Q: The target is a PIN domain-containing protein from Chloroflexota, possibly just one domain of it: MAQRSLRIFVDTSVIIAAVLSPSGGARQVFLLGEAGILHLIVGSNVLREADEVVRRKIPESLPLLAQLLTASHIETSRKPTEKESKTAQTHVLYLPDALVLAEAIATQPDWFITHDKEHFLNQRSNMQLSFAIGTPGDLILAIKANYRDS

The starting binder is a nanobody, numbered sequentially rather than by an antibody scheme: QVQLVESGGGLVQAGGSLRLSCAASGRPIFLFNMAWFRQAPGKEREFVAAVSIDGSTNYADSVKGRFTISRDNAKNTVFLQMNSLKPEDTAVYYCAAQNPQQLTFTPETFLYWGQGTQVTVSS

The two are predicted to dock like this:
Amino acid sequence: MAQRSLRIFVDTSVIIAAVLSPSGGARQVFLLGEAGILHLIVGSNVLREADEVVRRKIPESLPLLAQLLTASHIETSRKPTEKESKTAQTHVLYLPDALVLAEAIATQPDWFITHDKEHFLNQRSNMQLSFAIGTPGDLILAIKANYRDS
Amino acid sequence: QVQLVESGGGLVQAGGSLRLSCAASGRPIFLFNMAWFRQAPGKEREFVAAVSIDGSTNYADSVKGRFTISRDNAKNTVFLQMNSLKPEDTAVYYCAAQNPQQLTFTPETFLYWGQGTQVTVSS
Repeated sequence: MAQRSLRIFVDTSVIIAAVLSPSGGARQVFLLGEAGILHLIVGSNVLREADEVVRRKIPESLPLLAQLLTASHIETSRKPTEKESKTAQTHVLYLPDALVLAEAIATQPDWFITHDKEHFLNQRSNMQLSFAIGTPGDLILAIKANYRDS
Repeated sequence: QVQLVESGGGLVQAGGSLRLSCAASGRPIFLFNMAWFRQAPGKEREFVAAVSIDGSTNYADSVKGRFTISRDNAKNTVFLQMNSLKPEDTAVYYCAAQNPQQLTFTPETFLYWGQGTQVTVSS
């Protein structure tokens, strides 16, 4: 097998979108994780934030959140080093999002997916990182383009 | 960590053709926009051609209609077909990779570079 599964770091906004929208791009990413096509990764801070948001705003969806995380075989990232945290802060001034980015840097993913326009998507071209940053839709389009070229 | 290795350079007469290859290892090239740059002696490295992850292509004006970039994701390889070569095309040609969120094809937006392959076009 010439290629390994893509490693996809998922932030809180994508997890919440997957819970809320059964037909959206975020849910499709989780289903691809369940199928073993994608390897999904989250940080412990992302998990805590996702749990807190669902408990506060849509507690009836806690079973669905648990099902999505379990069925997708999601991996939890290691704690970032001081260097990784410092690198993240050079790109993102808002500390909660910088911590999420540090968790992503620690895992060395292929893609970091988010819906956060202000801190990630609008700034991504200025971030010289080793991985792509985009939406679930961007990732799905990239996967489809690869099938056309292979 | 991506390693890029160019091949296919050489000496060719004006009007001739060459096909450059760039073999990638470490990570799949479908993760990246892939490009060719070139650098002639005493000049700055300049953009030649790119193929983005969606398959779209971009070319420097000086090579449009003569050069064709393509990629084979299954072989993890990028190609540059160079036709109607001119002495002005003489340069070291570099393969490079950037993340797809990059908005421009300037050297500083590229993460990975090959060692280069010499193309010499004699008159």

Where do they meet?

A: The target offers a strand around Ser130 to Ile133, nearby Asp110 and Trp111, an N-terminal stretch including Leu6, and helices carrying Arg124 and Asn146. The nanobody approaches with CDR1 and CDR3. All structures and outcomes here are computed predictions, with no experiment behind them. Substituted residues always belong to the binder, and the partners they touch belong to the target.

Q: What happens with Asn99 to Asp and Phe110 to Arg, both in CDR3?

A: Asn99 hydrogen-bonds to the backbone of Leu129 and Phe131, while Phe110 only grazes Gln128. This variant is expected to be a much weaker binder, with no reliable placement on the target. Aspartate lacks asparagine's hydrogen-bond donor, which may matter against a strand, but the arginine could also be responsible.

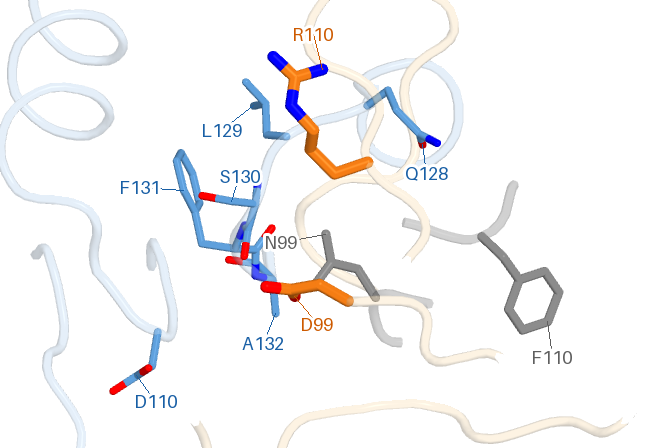
Asn99 to Asp and Phe110 to Arg, overlaid on the earlier pose near target Gln128 to Ala132, with old side chains gray, new ones orange and target residues blue. Here and below, any dashes link polar atoms that lie close in one sampled model; only those that persist from model to model count as bonds in the text.

Q: And Pro100 to Arg?

A: This CDR3 proline rests against Ala132. A weaker binder is expected, and its pose is uncertain. A long, charged side chain probably suits this nonpolar spot poorly, and the loop may miss proline's rigidity.

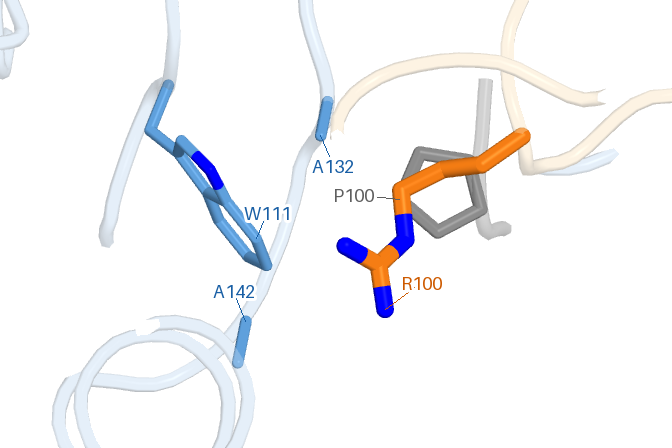
Pro100 to Arg, near target Trp111, Ala132 and Ala142.

Q: What about Arg27 to Phe with Phe110 to Gly?

A: Arg27, in CDR1, forms a salt bridge with the target's Asp110 and a hydrogen bond to the Ser130 backbone, despite the like charge of Arg4 nearby. The binder's Phe110 skims Gln128. Predicted binding is far weaker, without a dependable pose. Phenylalanine can make neither of arginine's polar bonds, though the glycine might also unsettle CDR3.

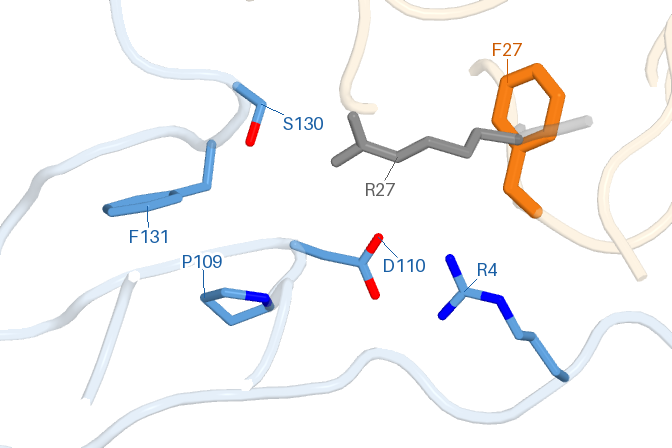
Arg27 to Phe, near target Arg4, Asp110 and Ser130.

Q: Suppose Phe110 goes to Tyr, alone.

A: Its only contact is that light touch on Gln128. The variant is expected to bind about as well as the starting design. Tyrosine is just as peripheral, so its hydroxyl seems to add little, and Pro28 slips off Gln3. Phe110 stays.

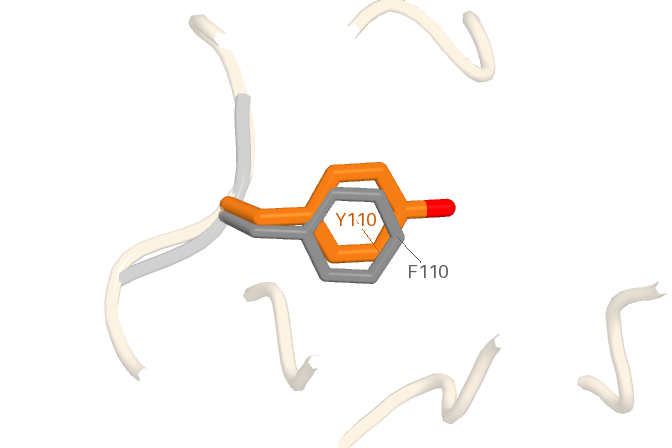
Phe110 to Tyr, with no target residue close enough to draw.

Q: How about Phe30 to Tyr with Leu111 to Tyr?

A: Phe30, in CDR1, lies against Leu6 and Asn146, and Leu111, in CDR3, against Gln128 and Ser130. The pair is expected to make a weaker binder. Both tyrosines keep those partners and Tyr111 adds Leu129, so the contacts do not explain the decline.

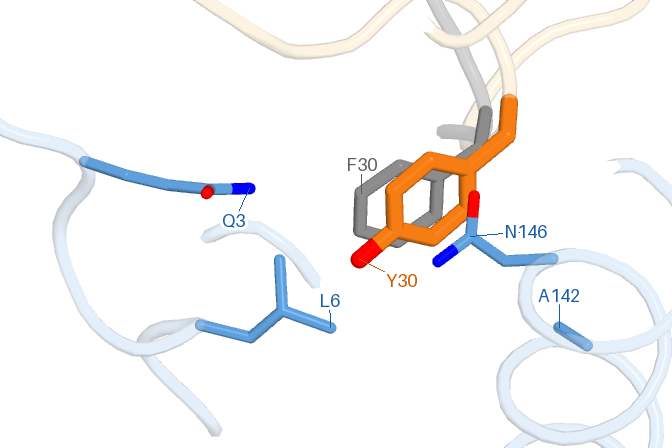
Phe30 to Tyr, near target Leu6, Ala142 and Asn146.

Q: And Phe30 to Gln by itself?

A: That removes the ring touching Leu6 and Asn146. The expected result is a much weaker binder that finds no settled position. A flexible polar amide probably cannot replace the ring's hydrophobic contact with Leu6.

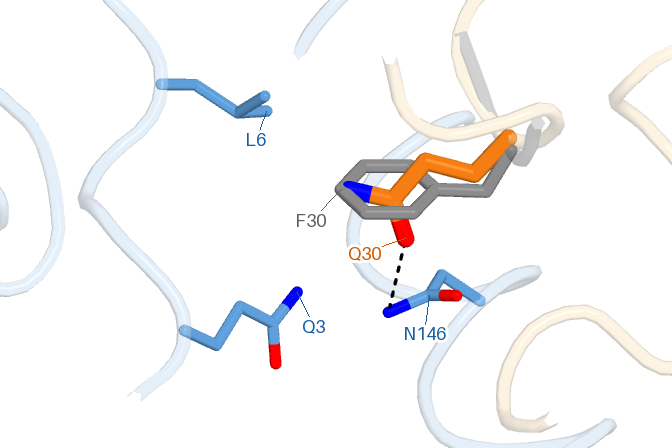
Phe30 to Gln, near target Gln3, Leu6 and Asn146.

Q: What does Asp54 to Tyr do?

A: Asp54, in CDR2, has no consistent partner. This variant is expected to be a stronger binder and becomes the working design. Tyr54 hydrogen-bonds to the Asp138 backbone and leans on Leu141 and Ala142, so the ring plausibly helps by reaching nonpolar helix surface. Gln101 also gains a bond to the Ile133 backbone, while Pro28 leaves Gln3.

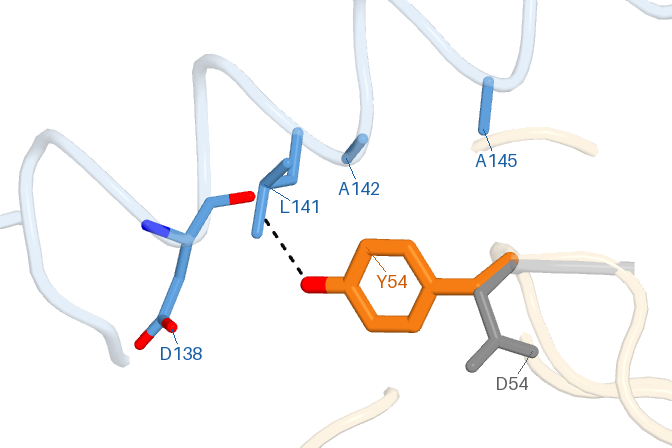
Asp54 to Tyr, near target Asp138, Leu141 and Ala142.

Q: On that design, what about Leu31 to Tyr with Leu103 to Lys?

A: Leu31, in CDR1, touches Leu6 and Asp110, and Leu103, in CDR3, covers Ser125. Expect a weaker binder than the working design. Tyr31 adds contact with Trp111 and a hydrogen bond to Asp110, but Lys103 scarcely reaches Ser125, and Tyr54 loses Asp138 and Ala142. Those losses may outweigh the gains.

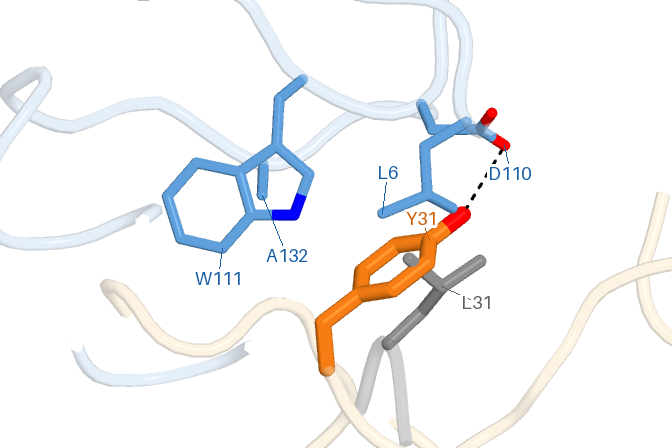
Leu31 to Tyr, near target Leu6, Asp110 and Trp111.

Q: And Leu31 to Tyr with Gln101 to His?

A: Leu31 again starts beside Leu6 and Asp110. Gln101, in CDR3, contacts Arg124 and Ala132 and bonds to the backbone of Phe131 and Ile133. Binding is predicted to be much weaker. Tyr31 behaves as before, and Ile53 reaches Ala142. His101 trades the Phe131 bond for one to the Arg124 backbone, while Gln102 loses its bond to Ser125. A poorer fit along the strand is a possible cause.

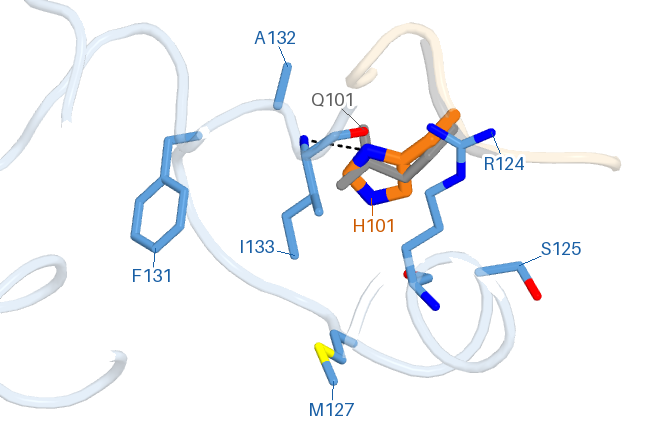
Gln101 to His, near target Arg124, Phe131 and Ile133.

Q: What of Phe30 to Gly with Pro100 to Leu?

A: In the working design, Phe30 meets Gln3, Leu6 and Asn146, and Pro100 meets Trp111 and Ala132. This is expected to be a far weaker binder. Leu100 keeps proline's partners and neighbouring CDR3 contacts shift, but Gly30 retains only a trace of contact with Asn146. The missing ring is the likelier cause, given the result with Gln30.

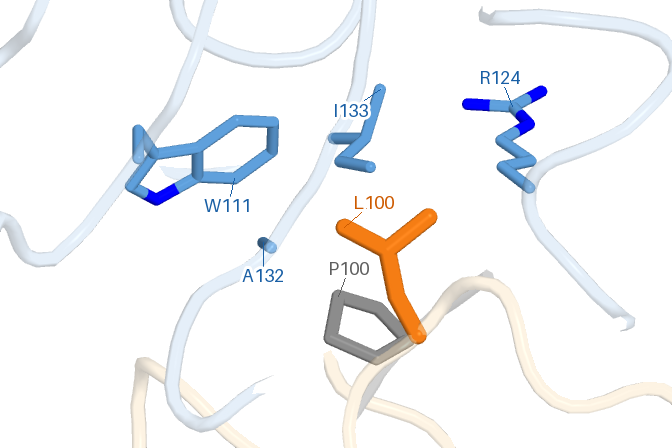
Pro100 to Leu, near target Trp111 and Ala132.

Q: How does Leu31 to Tyr fare with Ile53 to Gly?

A: Leu31 touches Leu6 and Asp110, and Ile53, in CDR2, sits against Trp111. A stronger binder is expected, and both substitutions enter the working design. Tyr31 now bonds to the Asp110 backbone and lies against Trp111 and Ala132, while Gly53 just brushes Ala145. Pro28 gains Gln3, Arg4 and Leu6, although Tyr54, Gln102 and Glu108 lose hydrogen bonds. Removing the isoleucine may give the tyrosine room that it lacks in the earlier pairings.

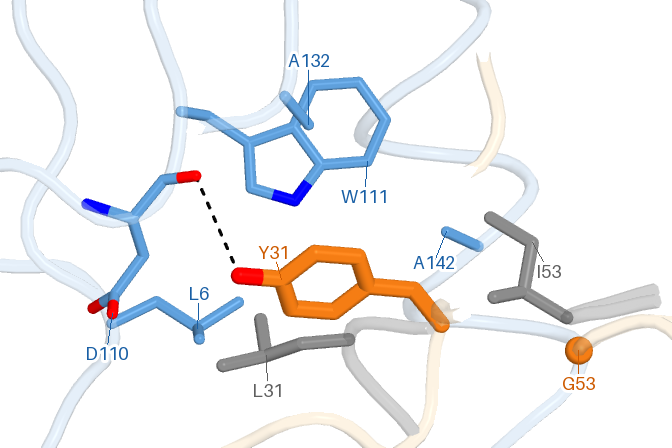
Leu31 to Tyr and Ile53 to Gly, near target Asp110, Trp111 and Ala132.

Q: What about Tyr54 back to Asp, with Glu108 to Asp?

A: Tyr54 now lies along Leu141, Ala142 and Ala145, and Glu108, in CDR3, hardly meets Gln128. Predicted binding is essentially unchanged, so the working design stands. Asp54 gives up nearly all the helix contact, but Asp108's backbone bonds to Gln128 and Asn99 gains a bond to the Ser130 backbone. These changes may offset one another.

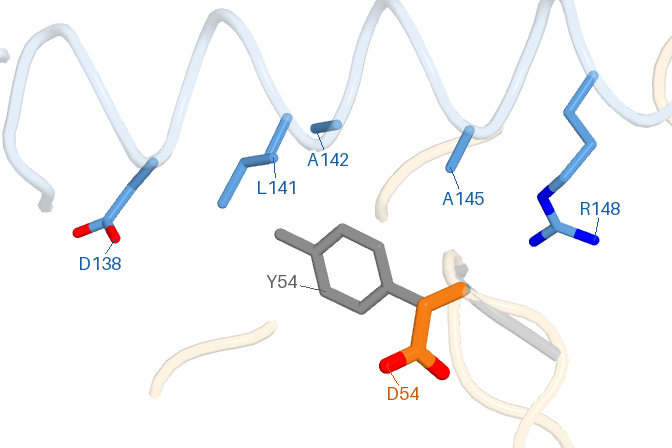
Tyr54 to Asp, near target Leu141, Ala142 and Ala145.

Q: And Tyr54 to Asp with Ile29 to Leu?

A: Tyr54 has those same helix contacts, and Ile29, in CDR1, has no steady partner. The variant is expected to be a stronger binder, and both substitutions are carried forward. Leu29 also stays off the target, Asp54 only skims Ala145, and Asn99 again bonds to Ser130. The contacts do not explain the gain, though leucine might subtly reshape CDR1.

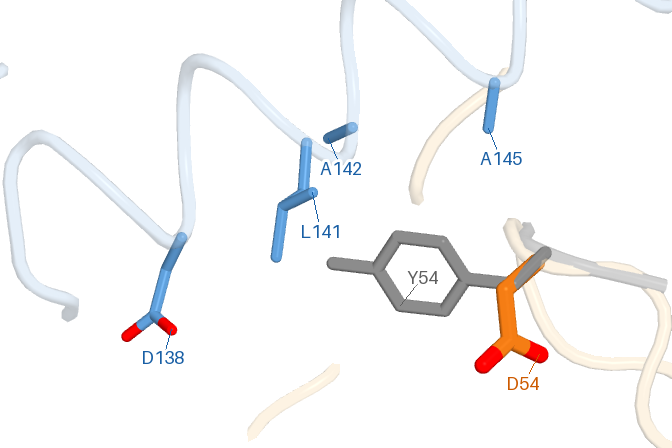
Tyr54 to Asp, near target Asp138, Leu141, Ala142 and Ala145.

Q: What follows from Tyr31 to Leu with Asn99 to His?

A: Tyr31 holds the Asp110 backbone and touches Trp111 and Ala132. Asn99 now bonds to the backbone of Ser130 and Ala132 and rests against Phe131. A much weaker binder is expected, with no trustworthy pose. Leucine cannot supply tyrosine's hydroxyl, and histidine may fit the strand poorly, but their effects cannot be separated.

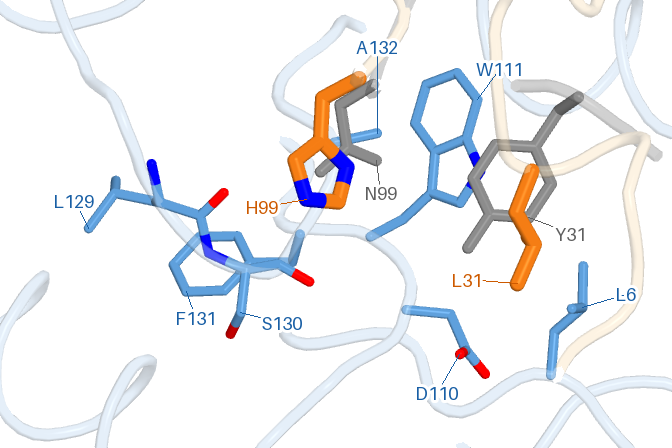
Tyr31 to Leu and Asn99 to His, near target Asp110, Trp111 and Ser130 to Ala132.

Q: How about Pro28 to Tyr with Phe30 to Tyr?

A: Pro28, in CDR1, nestles against Arg4 and Leu6, and Phe30 against Leu6 and Asn146. Together the substitutions are expected to weaken binding greatly. Tyr28 touches only Gln3, and Tyr30 moves from Leu6 to Ala142. Tyr31 shifts toward Leu6 and Ala142, losing Ala132 and its Asp110 bond. The larger side chains seem to displace CDR1.

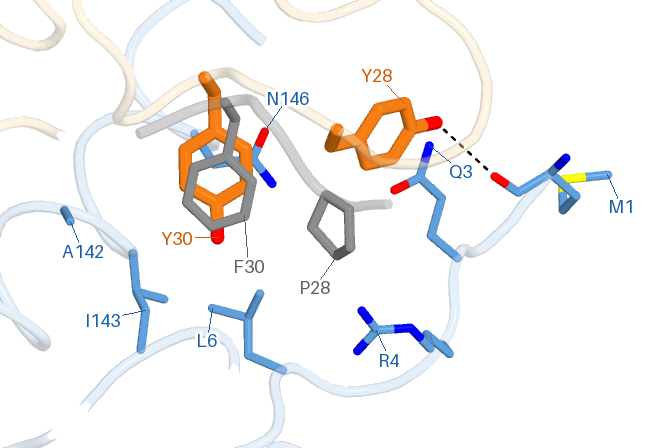
Pro28 to Tyr and Phe30 to Tyr, near target Gln3, Arg4, Leu6 and Asn146.

Q: And Arg27 to Lys with Phe30 to His?

A: Arg27 pairs with Asp110 and the Ser130 backbone, while Phe30 covers Leu6 and Asn146. The prediction is a far weaker binder whose placement is unresolved. Lysine keeps the charge without arginine's broad hydrogen-bonding group, and histidine keeps a ring but is more polar. Either difference could matter.

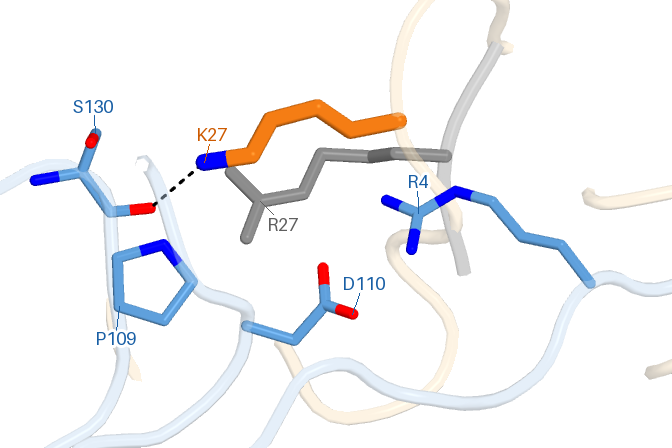
Arg27 to Lys, near target Arg4, Asp110 and Ser130.

Q: What about Phe30 to Tyr with Asn99 to Tyr?

A: Phe30 contacts Leu6 and Asn146, and Asn99 bonds to the strand at Ser130 and Ala132. This variant is expected to bind much more weakly. Tyr30 again leaves Leu6 for Ala142, and Tyr99 keeps only the Ser130 bond. Arg27 and Tyr31 lose their bonds to the target backbone, suggesting that the added bulk disturbs both loops.

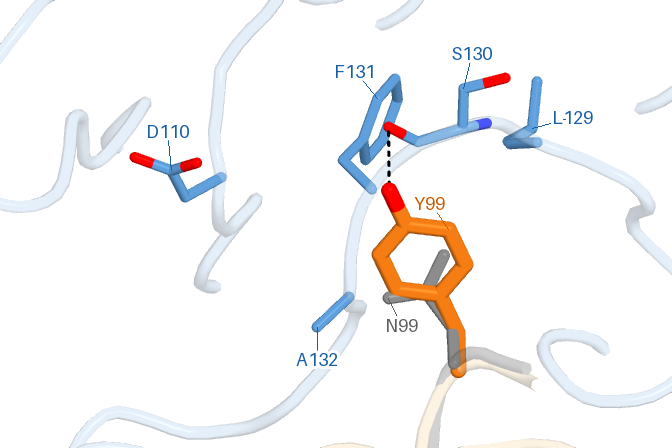
Asn99 to Tyr, near target Ser130, Phe131 and Ala132.

Q: And Phe30 to Trp with Tyr31 to His?

A: Phe30 sits on Leu6 and Asn146, and Tyr31 spans Asp110, Trp111 and Ala132. A substantially weaker binder is expected. Trp30 adds Ala142 and Ile143, but His31 retains only Trp111. Asn99 loses its strand bonds and Pro100 loses Trp111, so the wider contact at position 30 apparently cannot compensate.

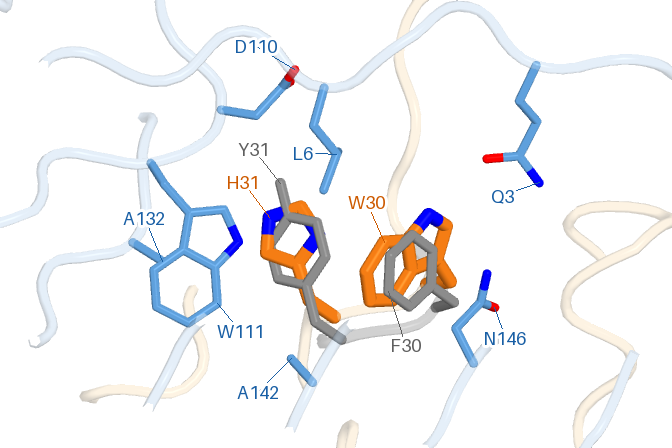
Phe30 to Trp and Tyr31 to His, near target Leu6, Asp110, Trp111 and Asn146.

Q: Which design comes out best overall?

A: The one carrying Ile29 to Leu, Leu31 to Tyr and Ile53 to Gly, with position 54 back at Asp. It is expected to be a much stronger binder than the start, and its interface is predicted with confidence.

Its sequence is: QVQLVESGGGLVQAGGSLRLSCAASGRPLFYFNMAWFRQAPGKEREFVAAVSGDGSTNYADSVKGRFTISRDNAKNTVFLQMNSLKPEDTAVYYCAAQNPQQLTFTPETFLYWGQGTQVTVSS

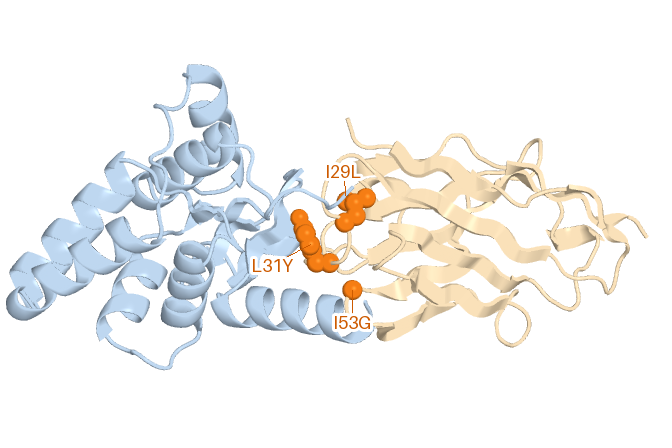
The final complex, with the target pale blue, the binder pale orange and side chains that differ from the start as orange spheres.

Q: What does this target want from a binder?

A: In CDR1, the predictions favor Arg27 at Asp110 and Ser130, compact Pro28 beside Arg4 and Leu6, and a nonpolar Phe30 ring against Leu6 and Asn146. They favor Tyr31 at Trp111 and Ala132 when it is paired with Gly53. In CDR3, they favor the neutral amides of Asn99 and Gln101 bonding to the strand backbone, with Pro100 against Trp111 and Ala132. Leu103 and Leu111 cover the edges at Ser125 and Ser130.

The predictions argue against glutamine at 30 and arginine at 100. Other replacements at 30, charge or bulk at 99, and replacing Arg27 also fare poorly, though that evidence comes from paired substitutions. Tyr54 helps in one setting and is dispensable in another, so extra contact appears useful only when it preserves the fit of CDR1 and the hydrogen bonds to the strand.